# Substitutions in a nanobody designed against an Escherichia UspA domain-containing protein

The surface covered by the binder consisted mainly of one face of a helix and the beta strand beside it, with part of a second helix at the edge. It mixed small and hydrophobic side chains with charged and aromatic ones. The target was a UspA domain-containing protein from an unclassified Escherichia, possibly just one domain of it, and the binder was a 122-residue nanobody. All structures and binding outcomes here were computed, and none was measured in an assay.

Target sequence: MYRNIVIPVNVFSRDDREQAFLHAQFFANVSSGHVHLLGFIPEYLRVLERGYISDMHRFKEGLRGQAVCRLAHIAEQLVLPEGFIHTYVHFGTLPEGIKELAEQQLADVIVLGATQELGFIDMLRQFSVPLLVI

Starting nanobody: QVQLVESGGGLVQAGGSLRLSCAASGSIFSIYAMGWYRQAPGKQRELVAVITRGGIPDYADSVEGRSTISSDNAKNTVYLQLSSLKPEDTAVYYCNALLELPSGLYSFERYWGQGTQVTVSS

A model of the two together, with the target as the first chain:
């Protein structure tokens, strides 16, 4: 049932992901499933990428590099067998990234933290992948 | 498909310094970032420092102000300078590489070295 689990991760957040990770680990372990961590950059930082070309290009590369490296570190907090944790970084809007990854990986469920913004849930409801809010 | 070889570990007194090196070989053109993790006995492996191929570093809070990561891209080698060492810095230090996979999403695969022991005595 839980063969492919998508978890969006704000890589610049201090928010505790403990409960989402514990539940995802349990579901993946009982199903021999994979966890797909989708790192994203919060909107206020993405807006800063729309600056002048020379200055914004270096800022944009730095922000993307930090996001990649922070997600890799966050992934170490998951306890799953080797090869069952996958990381992806999305630099566009979060709903679009979740939809694309869920389609690409044939996701069975999307796990959202209880403190995440719920404003995009209506967009995700047009997508037939179950949502689990913890 | 990269091999990572660490060096520079050893025994040092508290307050001292060490410089760790990690040389990468193999499919090096796919390397996006390299860095260092450490694992003390009975603890989880934790990030120490990482640097992208473009030279952008990031550091864990536990070593803030006491470490410097740098790279020599011509040699495919990263260096970690540790200073003001404390006994709690005692751990096996692992080199890590992130390789970018060909896909429409930025996806990455992680490779690890065998580790090098750092021991800080009182």
């Amino acid at each position: 049932m839980y063969r492919n689990i998508v978890i969006p991760v704000n890589v610049f957040s201090r928010d505790d992901r403990e409960q989402a990770f514990l539940h995802a680990q349990f579901f993946a372990n009982v199903s021999s499933g994979h966890v797909h961590l989708l790192g994203f950059i919060p909107e206020y930082l993405r807006v800063l990428e729309r600056g002048y070309i020379s200055d914004m290009h270096r800022f944009k590369e730095g922000l993307r590099g930090q996001a990649v490296c922070r997600l890799a570190h966050i992934a170490e907090q998951l306890v799953l067998p080797e090869g069952f944790i996958h990381t992806y970084v999305h630099f566009g809007t979060l709903p679009e990234g979740i939809k694309e990854l869920a389609e690409q990986q044939l996701a069975d469920v999307i796990v959202l933290g209880a403190t995440q913004e719920l404003g995009f849930i209506d967009m995700l409801r047009q997508f037939s992948v179950p949502l689990l809010v913890i | 498909q990269v091999q990572l070889v660490e060096s520079g570990g050893g025994l040092v007194q508290a307050g001292g310094s060490l410089r760790l090196s990690c040389a990468a070989s193999g499919s090096i053109f796919s390397i996006y970032a390299m860095g260092w993790y450490r694992q003390a006995p009975g603890k989880q492996r934790e990030l120490v420092a990482v640097i992208t191929r473009g030279g952008i570093p990031d550091y864990a809070d536990s070593v803030e102000g006491r470490s410097t990561i740098s790279s020599d891209n011509a040699k495919n080698t990263v260096y970690l300078q540790l200073s003001s060492l404390k006994p709690e810095d005692t751990a096996v230090y692992y080199c890590n590489a992130l390789l970018e996979l060909p896909s429409g999403l930025y996806s990455f695969e992680r490779y690890w070295g065998q580790g090098t022991q750092v021991t800080v005595s009182s």

Residues are numbered sequentially along each chain, without an antibody numbering scheme. Each variant carried one substitution in the nanobody and was compared with the template, the best design up to that point.

Variant 1. With p.Tyr106Phe, predicted binding was likely to be comparable to that of the starting design. In CDR3, Tyr106 had packed against target Val89 and Phe91 and formed a backbone-to-backbone hydrogen bond with Val89. Phenylalanine kept all of this and also reached target Val68. The hydroxyl seemed dispensable, but removing it brought no clear gain, and the template stayed unchanged.

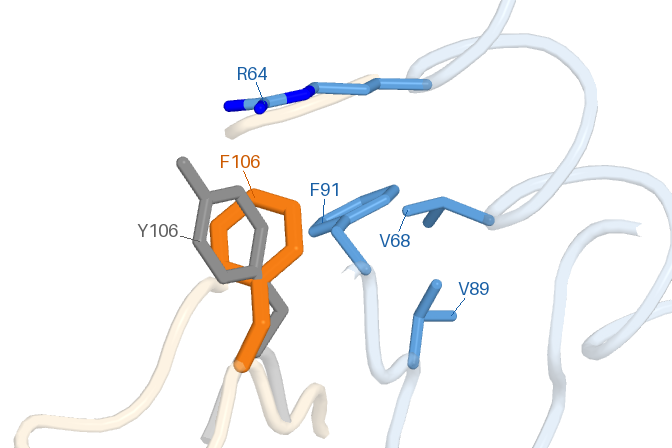
Close-up of p.Tyr106Phe with target Arg64, Val68, Val89 and Phe91, showing the old side chain in gray, the new one in orange and target residues in blue. The close-ups each come from a single predicted structure, whose polar contacts are dashed; some don't hold up in repeat predictions, and the text doesn't count them.

Variant 2. When p.Val50Tyr was introduced, the computed verdict was a large improvement. This CDR2 position rested on target Cys69 both before and after, while binder Asp58 gained a contact with target Gln66. The larger ring may have filled the space over the helix better, although the contacts alone hardly explained so large an effect. This variant became the template.

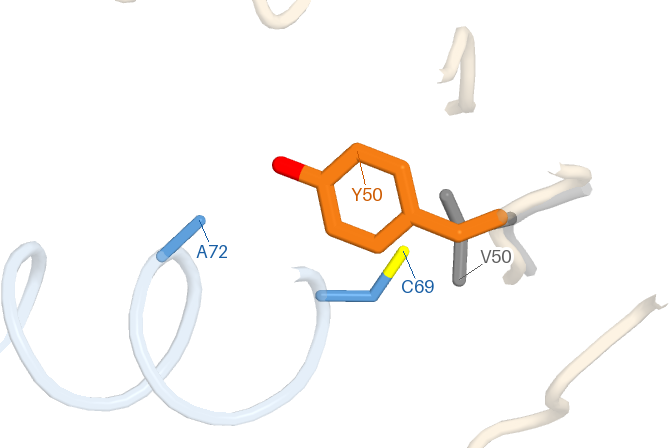
Close-up of p.Val50Tyr with target Cys69 and Ala72.

Variant 3. The substitution p.Ser107Thr appeared to impair predicted binding. Both residues lay against target Tyr88. Binder Arg110 gained packing with target Glu76, but binder Phe108 lost its backbone-to-backbone hydrogen bond with target Thr87. Threonine branches close to the main chain, which may have disturbed the pairing of CDR3 with the target strand. It was not kept.

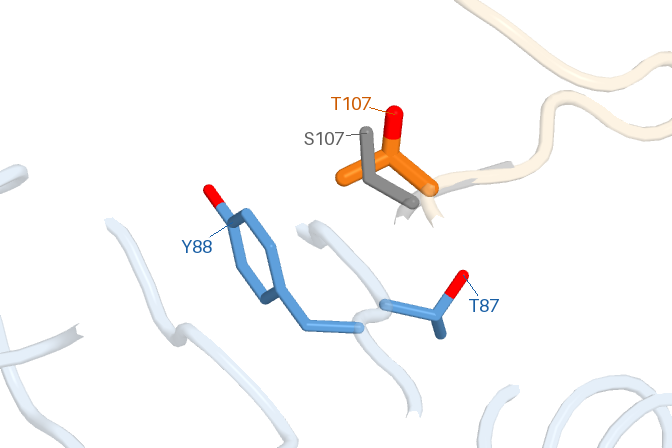
Close-up of p.Ser107Thr with target Thr87 and Tyr88.

Variant 4. If p.Arg110Tyr were made, binding would probably be severely compromised, according to the prediction. Arg110 in CDR3 had formed a salt bridge with target Glu76, which a neutral tyrosine could not reproduce. The variant could not be placed reliably on the target, so its new contacts were unknown. Arginine stayed.

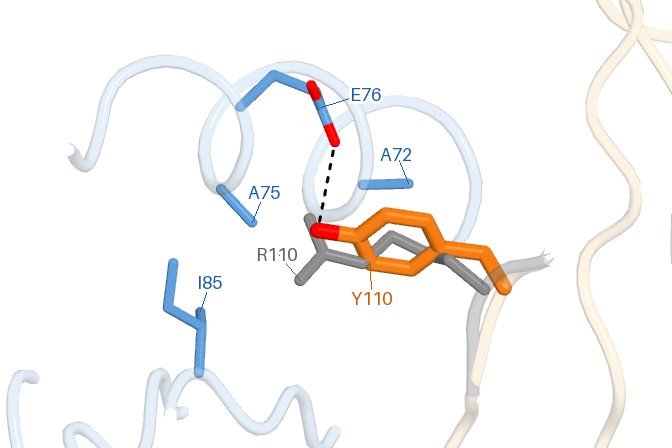
Close-up of p.Arg110Tyr with target Ala72, Ala75, Glu76 and Ile85.

Variant 5. Probably, p.Tyr106Phe, now made alongside Tyr50, left the modelled binder holding the target more tightly. As before, phenylalanine preserved the backbone bond to target Val89 and the packing on Val89 and Phe91, and added Val68. A nonpolar ring plausibly suited this hydrophobic patch, but the contacts did not explain why the benefit emerged only on this background. Phe106 joined the template.

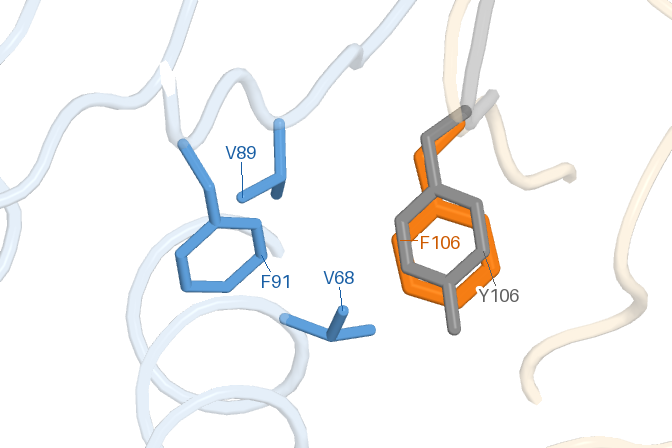
Close-up of p.Tyr106Phe with target Val68, Val89 and Phe91.

Variant 6. With p.Phe108Thr, binding was expected to be poorer. Phe108 in CDR3 had packed on target Val68 and used its backbone to hydrogen-bond with Thr87. Threonine made a hydrogen bond to Thr87 but no longer reached Val68. Binder Phe106 also lost its packing on target Val89, while binder Leu105 gained target His90. A small polar group was apparently a poor exchange for the ring, and it was discarded.

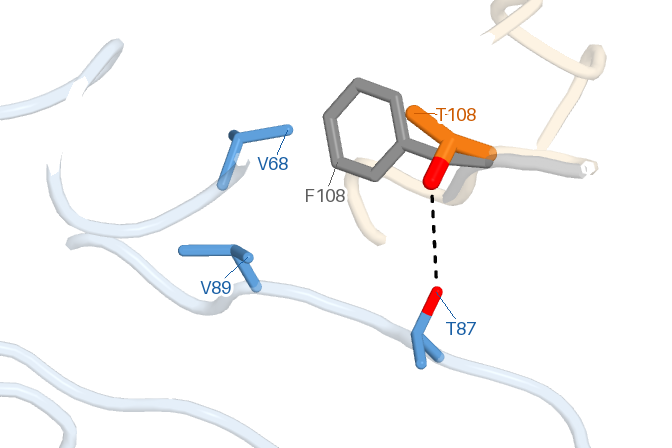
Close-up of p.Phe108Thr with target Val68, Thr87 and Val89.

Variant 7. For p.Pro57Ser, the predicted verdict was impairment. Neither residue at this CDR2 position touched the target consistently. Elsewhere, binder Tyr50 gained target Gly65, but binder Asp58 lost its salt bridge with target Arg70, and binder Tyr37 left target Glu76. Proline restricts the backbone, so it may have helped by holding the loop in shape. It was retained.

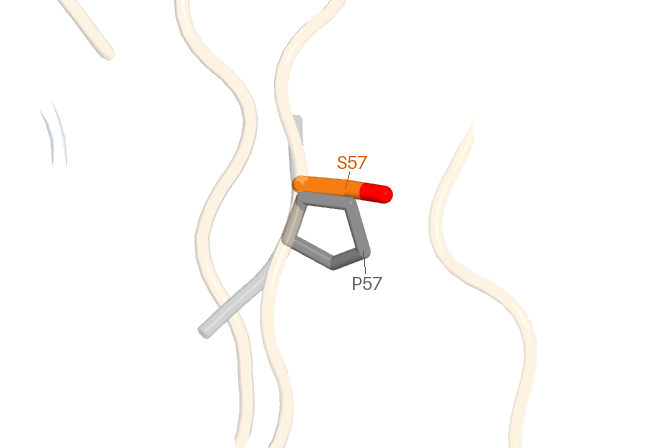
Close-up of p.Pro57Ser, with no target residue near enough to be drawn.

Variant 8. The substitution p.Ser107Arg appeared to improve computed binding. Arginine kept serine's packing on target Tyr88 and added a hydrogen bond to His86. Binder Leu105 gained target His90, and binder Arg110 gained target Ala75. Unlike threonine, arginine has no branch next to the backbone, and its length probably let it lie along the strand and reach a polar partner. Arg107 was carried forward.

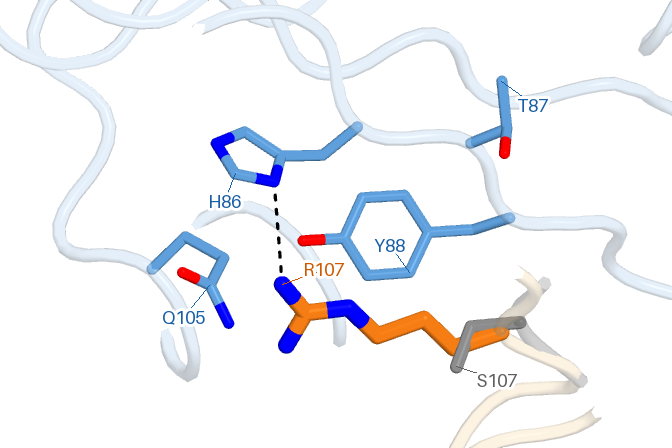
Close-up of p.Ser107Arg with target His86, Thr87, Tyr88 and Gln105.

Variant 9. Were p.Phe106Ile made, predicted binding would probably be badly compromised. Isoleucine kept the backbone bond to target Val89 and the packing on Val89 and Phe91, but lost Val68, while binder Thr52 gained target Gly65. Tyrosine had also missed Val68, so the shape of an aromatic ring may have mattered beyond that one contact. Phe106 remained.

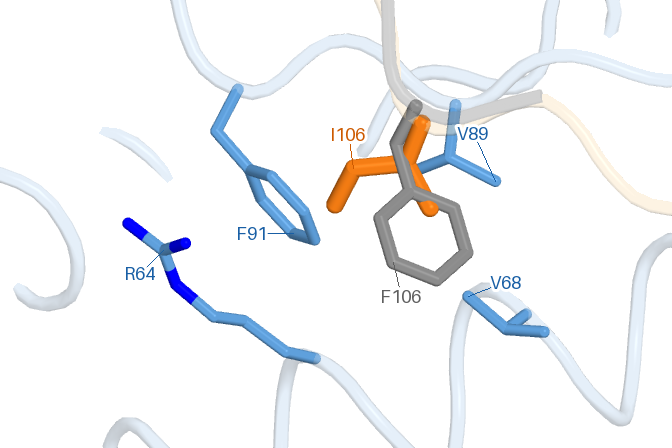
Close-up of p.Phe106Ile with target Arg64, Val68, Val89 and Phe91.

Variant 10. In the model, p.Tyr32Ser probably left the binder attached much less tightly. Tyr32 in CDR1 had covered target Gly65 and Val68, whereas serine made no lasting contact. Among other rearrangements, binder Phe106 exchanged target Val68 and Phe91 for Arg64, and binder Ile56 lost target Glu61. Glycine leaves an open patch on a helix, which a ring could presumably cover and serine could not. The template was unchanged.

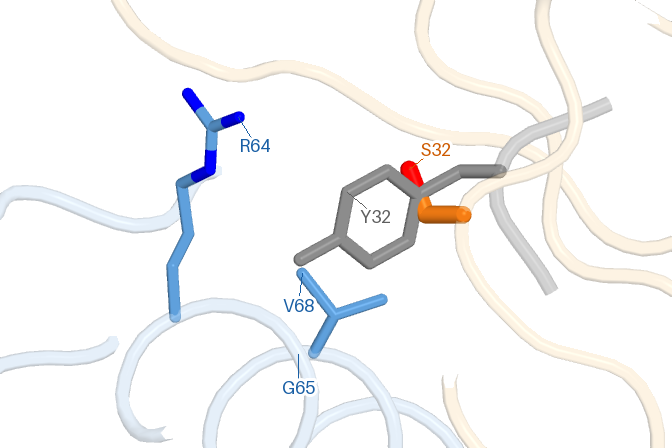
Close-up of p.Tyr32Ser with target Arg64, Gly65 and Val68.

Variant 11. With the reversion p.Tyr50Val, predicted binding was likely to be far poorer. In this template Tyr50 spanned target Cys69 and Ala72, but valine reached only Cys69. The contacts of binder Ile56 with target Glu61 and binder Arg110 with target Ala75 also disappeared. This supported the idea that these small helix residues needed a large partner, and Tyr50 stayed.

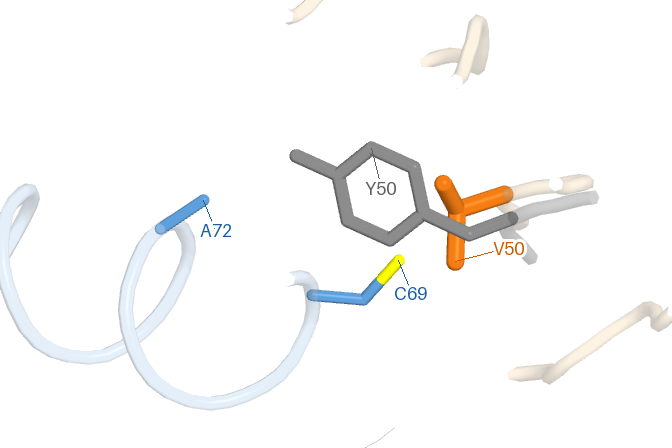
Close-up of p.Tyr50Val with target Cys69 and Ala72.

Variant 12. When p.Phe108Thr was introduced into the current template, the computed verdict was impairment. Phe108 now packed against target Val68, Leu71, Ala72 and Thr87, between helix and strand. Threonine kept the backbone bonds to Thr87 and added another hydrogen bond there, but gave up that packing, and binder Arg110 lost target Ala75. The extra bond apparently could not repay the lost hydrophobic burial, so phenylalanine was kept.

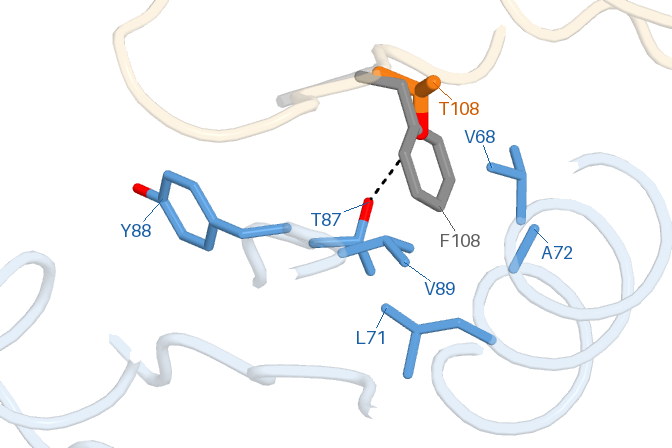
Close-up of p.Phe108Thr with target Val68, Leu71, Ala72, Thr87, Tyr88 and Val89.

Variant 13. The substitution p.Asp58Leu appeared to have little effect on predicted binding. The salt bridge from this CDR2 position to target Arg70 gave way to leucine packing on target Gln66, and binder Arg110 gained a salt bridge with target Glu82. Either the original bridge contributed little or the new contacts offset its loss. The template kept Asp58.

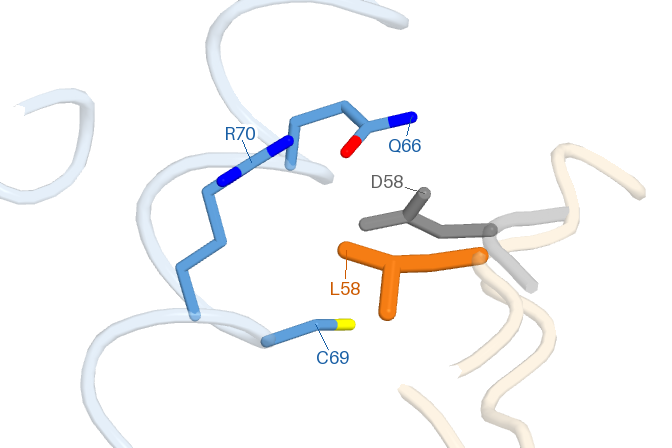
Close-up of p.Asp58Leu with target Gln66, Cys69 and Arg70.

Variant 14. If p.Tyr32Gln were made, modelled binding would probably be greatly compromised. Where tyrosine had rested on target Gly65 and Val68, glutamine only grazed Arg64 and Gly65. Binder Ile56, Arg110 and Trp112 each lost a contact, and gains elsewhere, including a hydrogen bond from binder Tyr37 to target Glu76, did not compensate. A longer polar chain seemed no more able than serine to replace the flat ring, and Tyr32 remained.

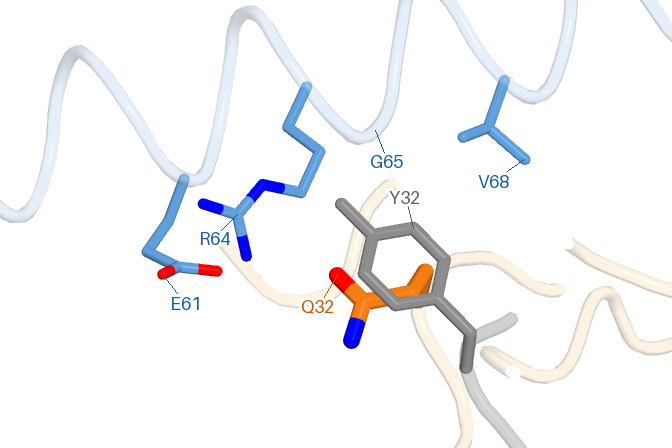
Close-up of p.Tyr32Gln with target Glu61, Arg64, Gly65 and Val68.

Variant 15. Probably, p.Arg110Tyr on this later template left predicted binding much weaker. Arginine had packed on target Ala72 and Ala75 and paired with Glu76, whereas tyrosine kept only Ala75. Binder Phe108 gained target Val89, but framework Tyr37 and Leu47 lost target Glu76 and His73, respectively, and the bridge from binder Asp58 to target Arg70 broke. Arginine's charge and reach may have anchored this end of the helix, and it was retained.

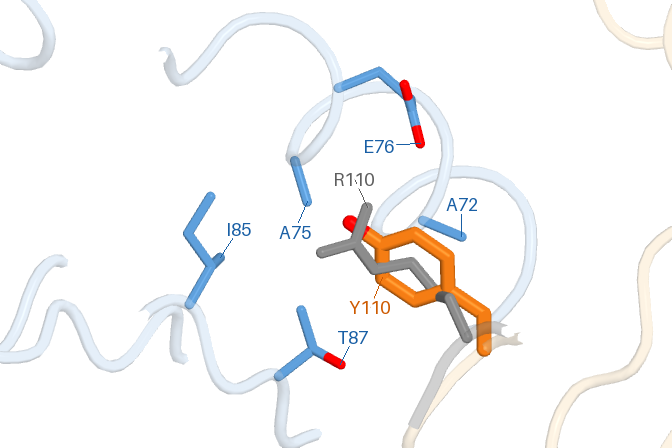
Close-up of p.Arg110Tyr with target Ala72, Ala75, Glu76, Ile85 and Thr87.

Variant 16. With p.Phe29Ser, binding was expected to be comparable. Neither side chain at this CDR1 position made a persistent contact with the target, which probably explained why so large a chemical change was tolerated. The template was left as it stood.

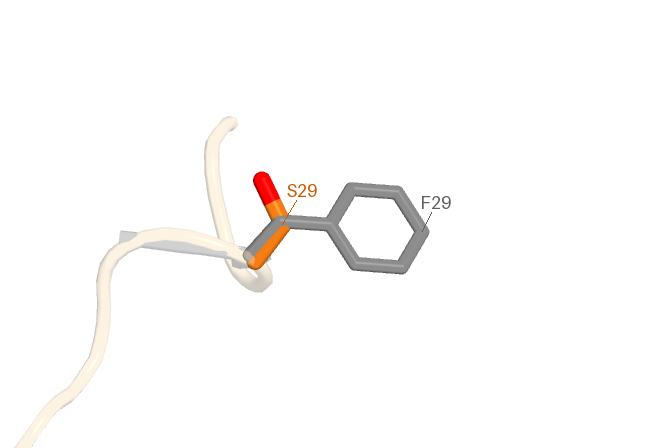
Close-up of p.Phe29Ser, with no target residue near enough to be drawn.

Variant 17. For p.Phe108Gly, the predicted verdict was severe impairment. The packing on target Val68, Leu71 and Ala72 and the backbone bonds to Thr87 vanished, leaving only a faint touch on Thr87. The binder shifted, with its Tyr32 moving from target Gly65 to Glu61 and Arg64, and its Tyr37 and Leu47 losing their helix contacts. Glycine probably both emptied the groove and loosened the backbone pairing, making it costlier than threonine. It was not adopted.

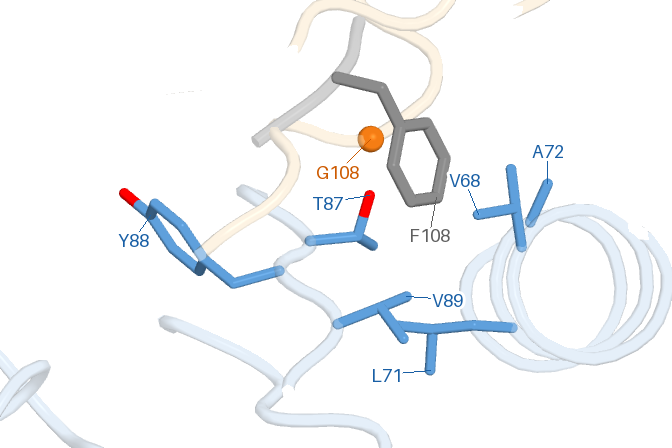
Close-up of p.Phe108Gly with target Val68, Leu71, Ala72, Thr87, Tyr88 and Val89.

The best design overall was variant 8, carrying p.Val50Tyr + p.Tyr106Phe + p.Ser107Arg. It was predicted to bind far better than the starting nanobody, and its interface was modelled with confidence.

Final nanobody: QVQLVESGGGLVQAGGSLRLSCAASGSIFSIYAMGWYRQAPGKQRELVAYITRGGIPDYADSVEGRSTISSDNAKNTVYLQLSSLKPEDTAVYYCNALLELPSGLFRFERYWGQGTQVTVSS

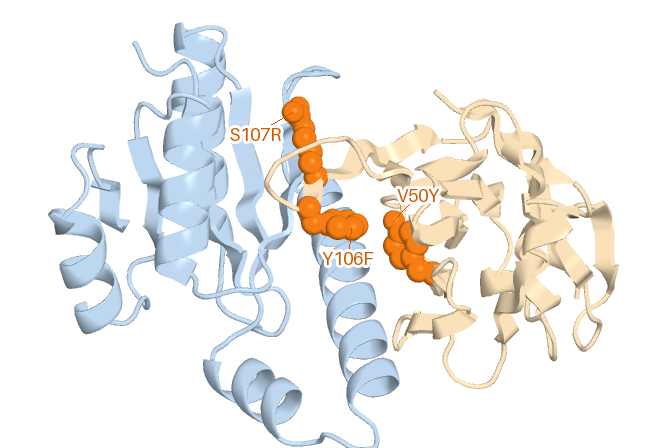
The whole final complex, with the target in pale blue, the binder in pale orange and the side chains that differ from the start as orange spheres.

For this target, the predictions favored aromatic rings over the small residues of the helix: binder Tyr32 on target Gly65 and Val68, and binder Tyr50 on target Cys69 and Ala72. Along the strand, they favored binder Phe106 and Phe108, whose backbones bonded to target Val89 and Thr87 while their rings packed toward the helix. They also favored two long, positive side chains, binder Arg107 reaching target His86 and binder Arg110 pairing with target Glu76.

Binder positions 29 and 58 tolerated the one substitution tried at each. The changes to avoid, by these predictions, were smaller or nonaromatic replacements for the four rings, threonine at 107, tyrosine at 110, and serine in place of Pro57, which seemed to matter without steadily touching the target.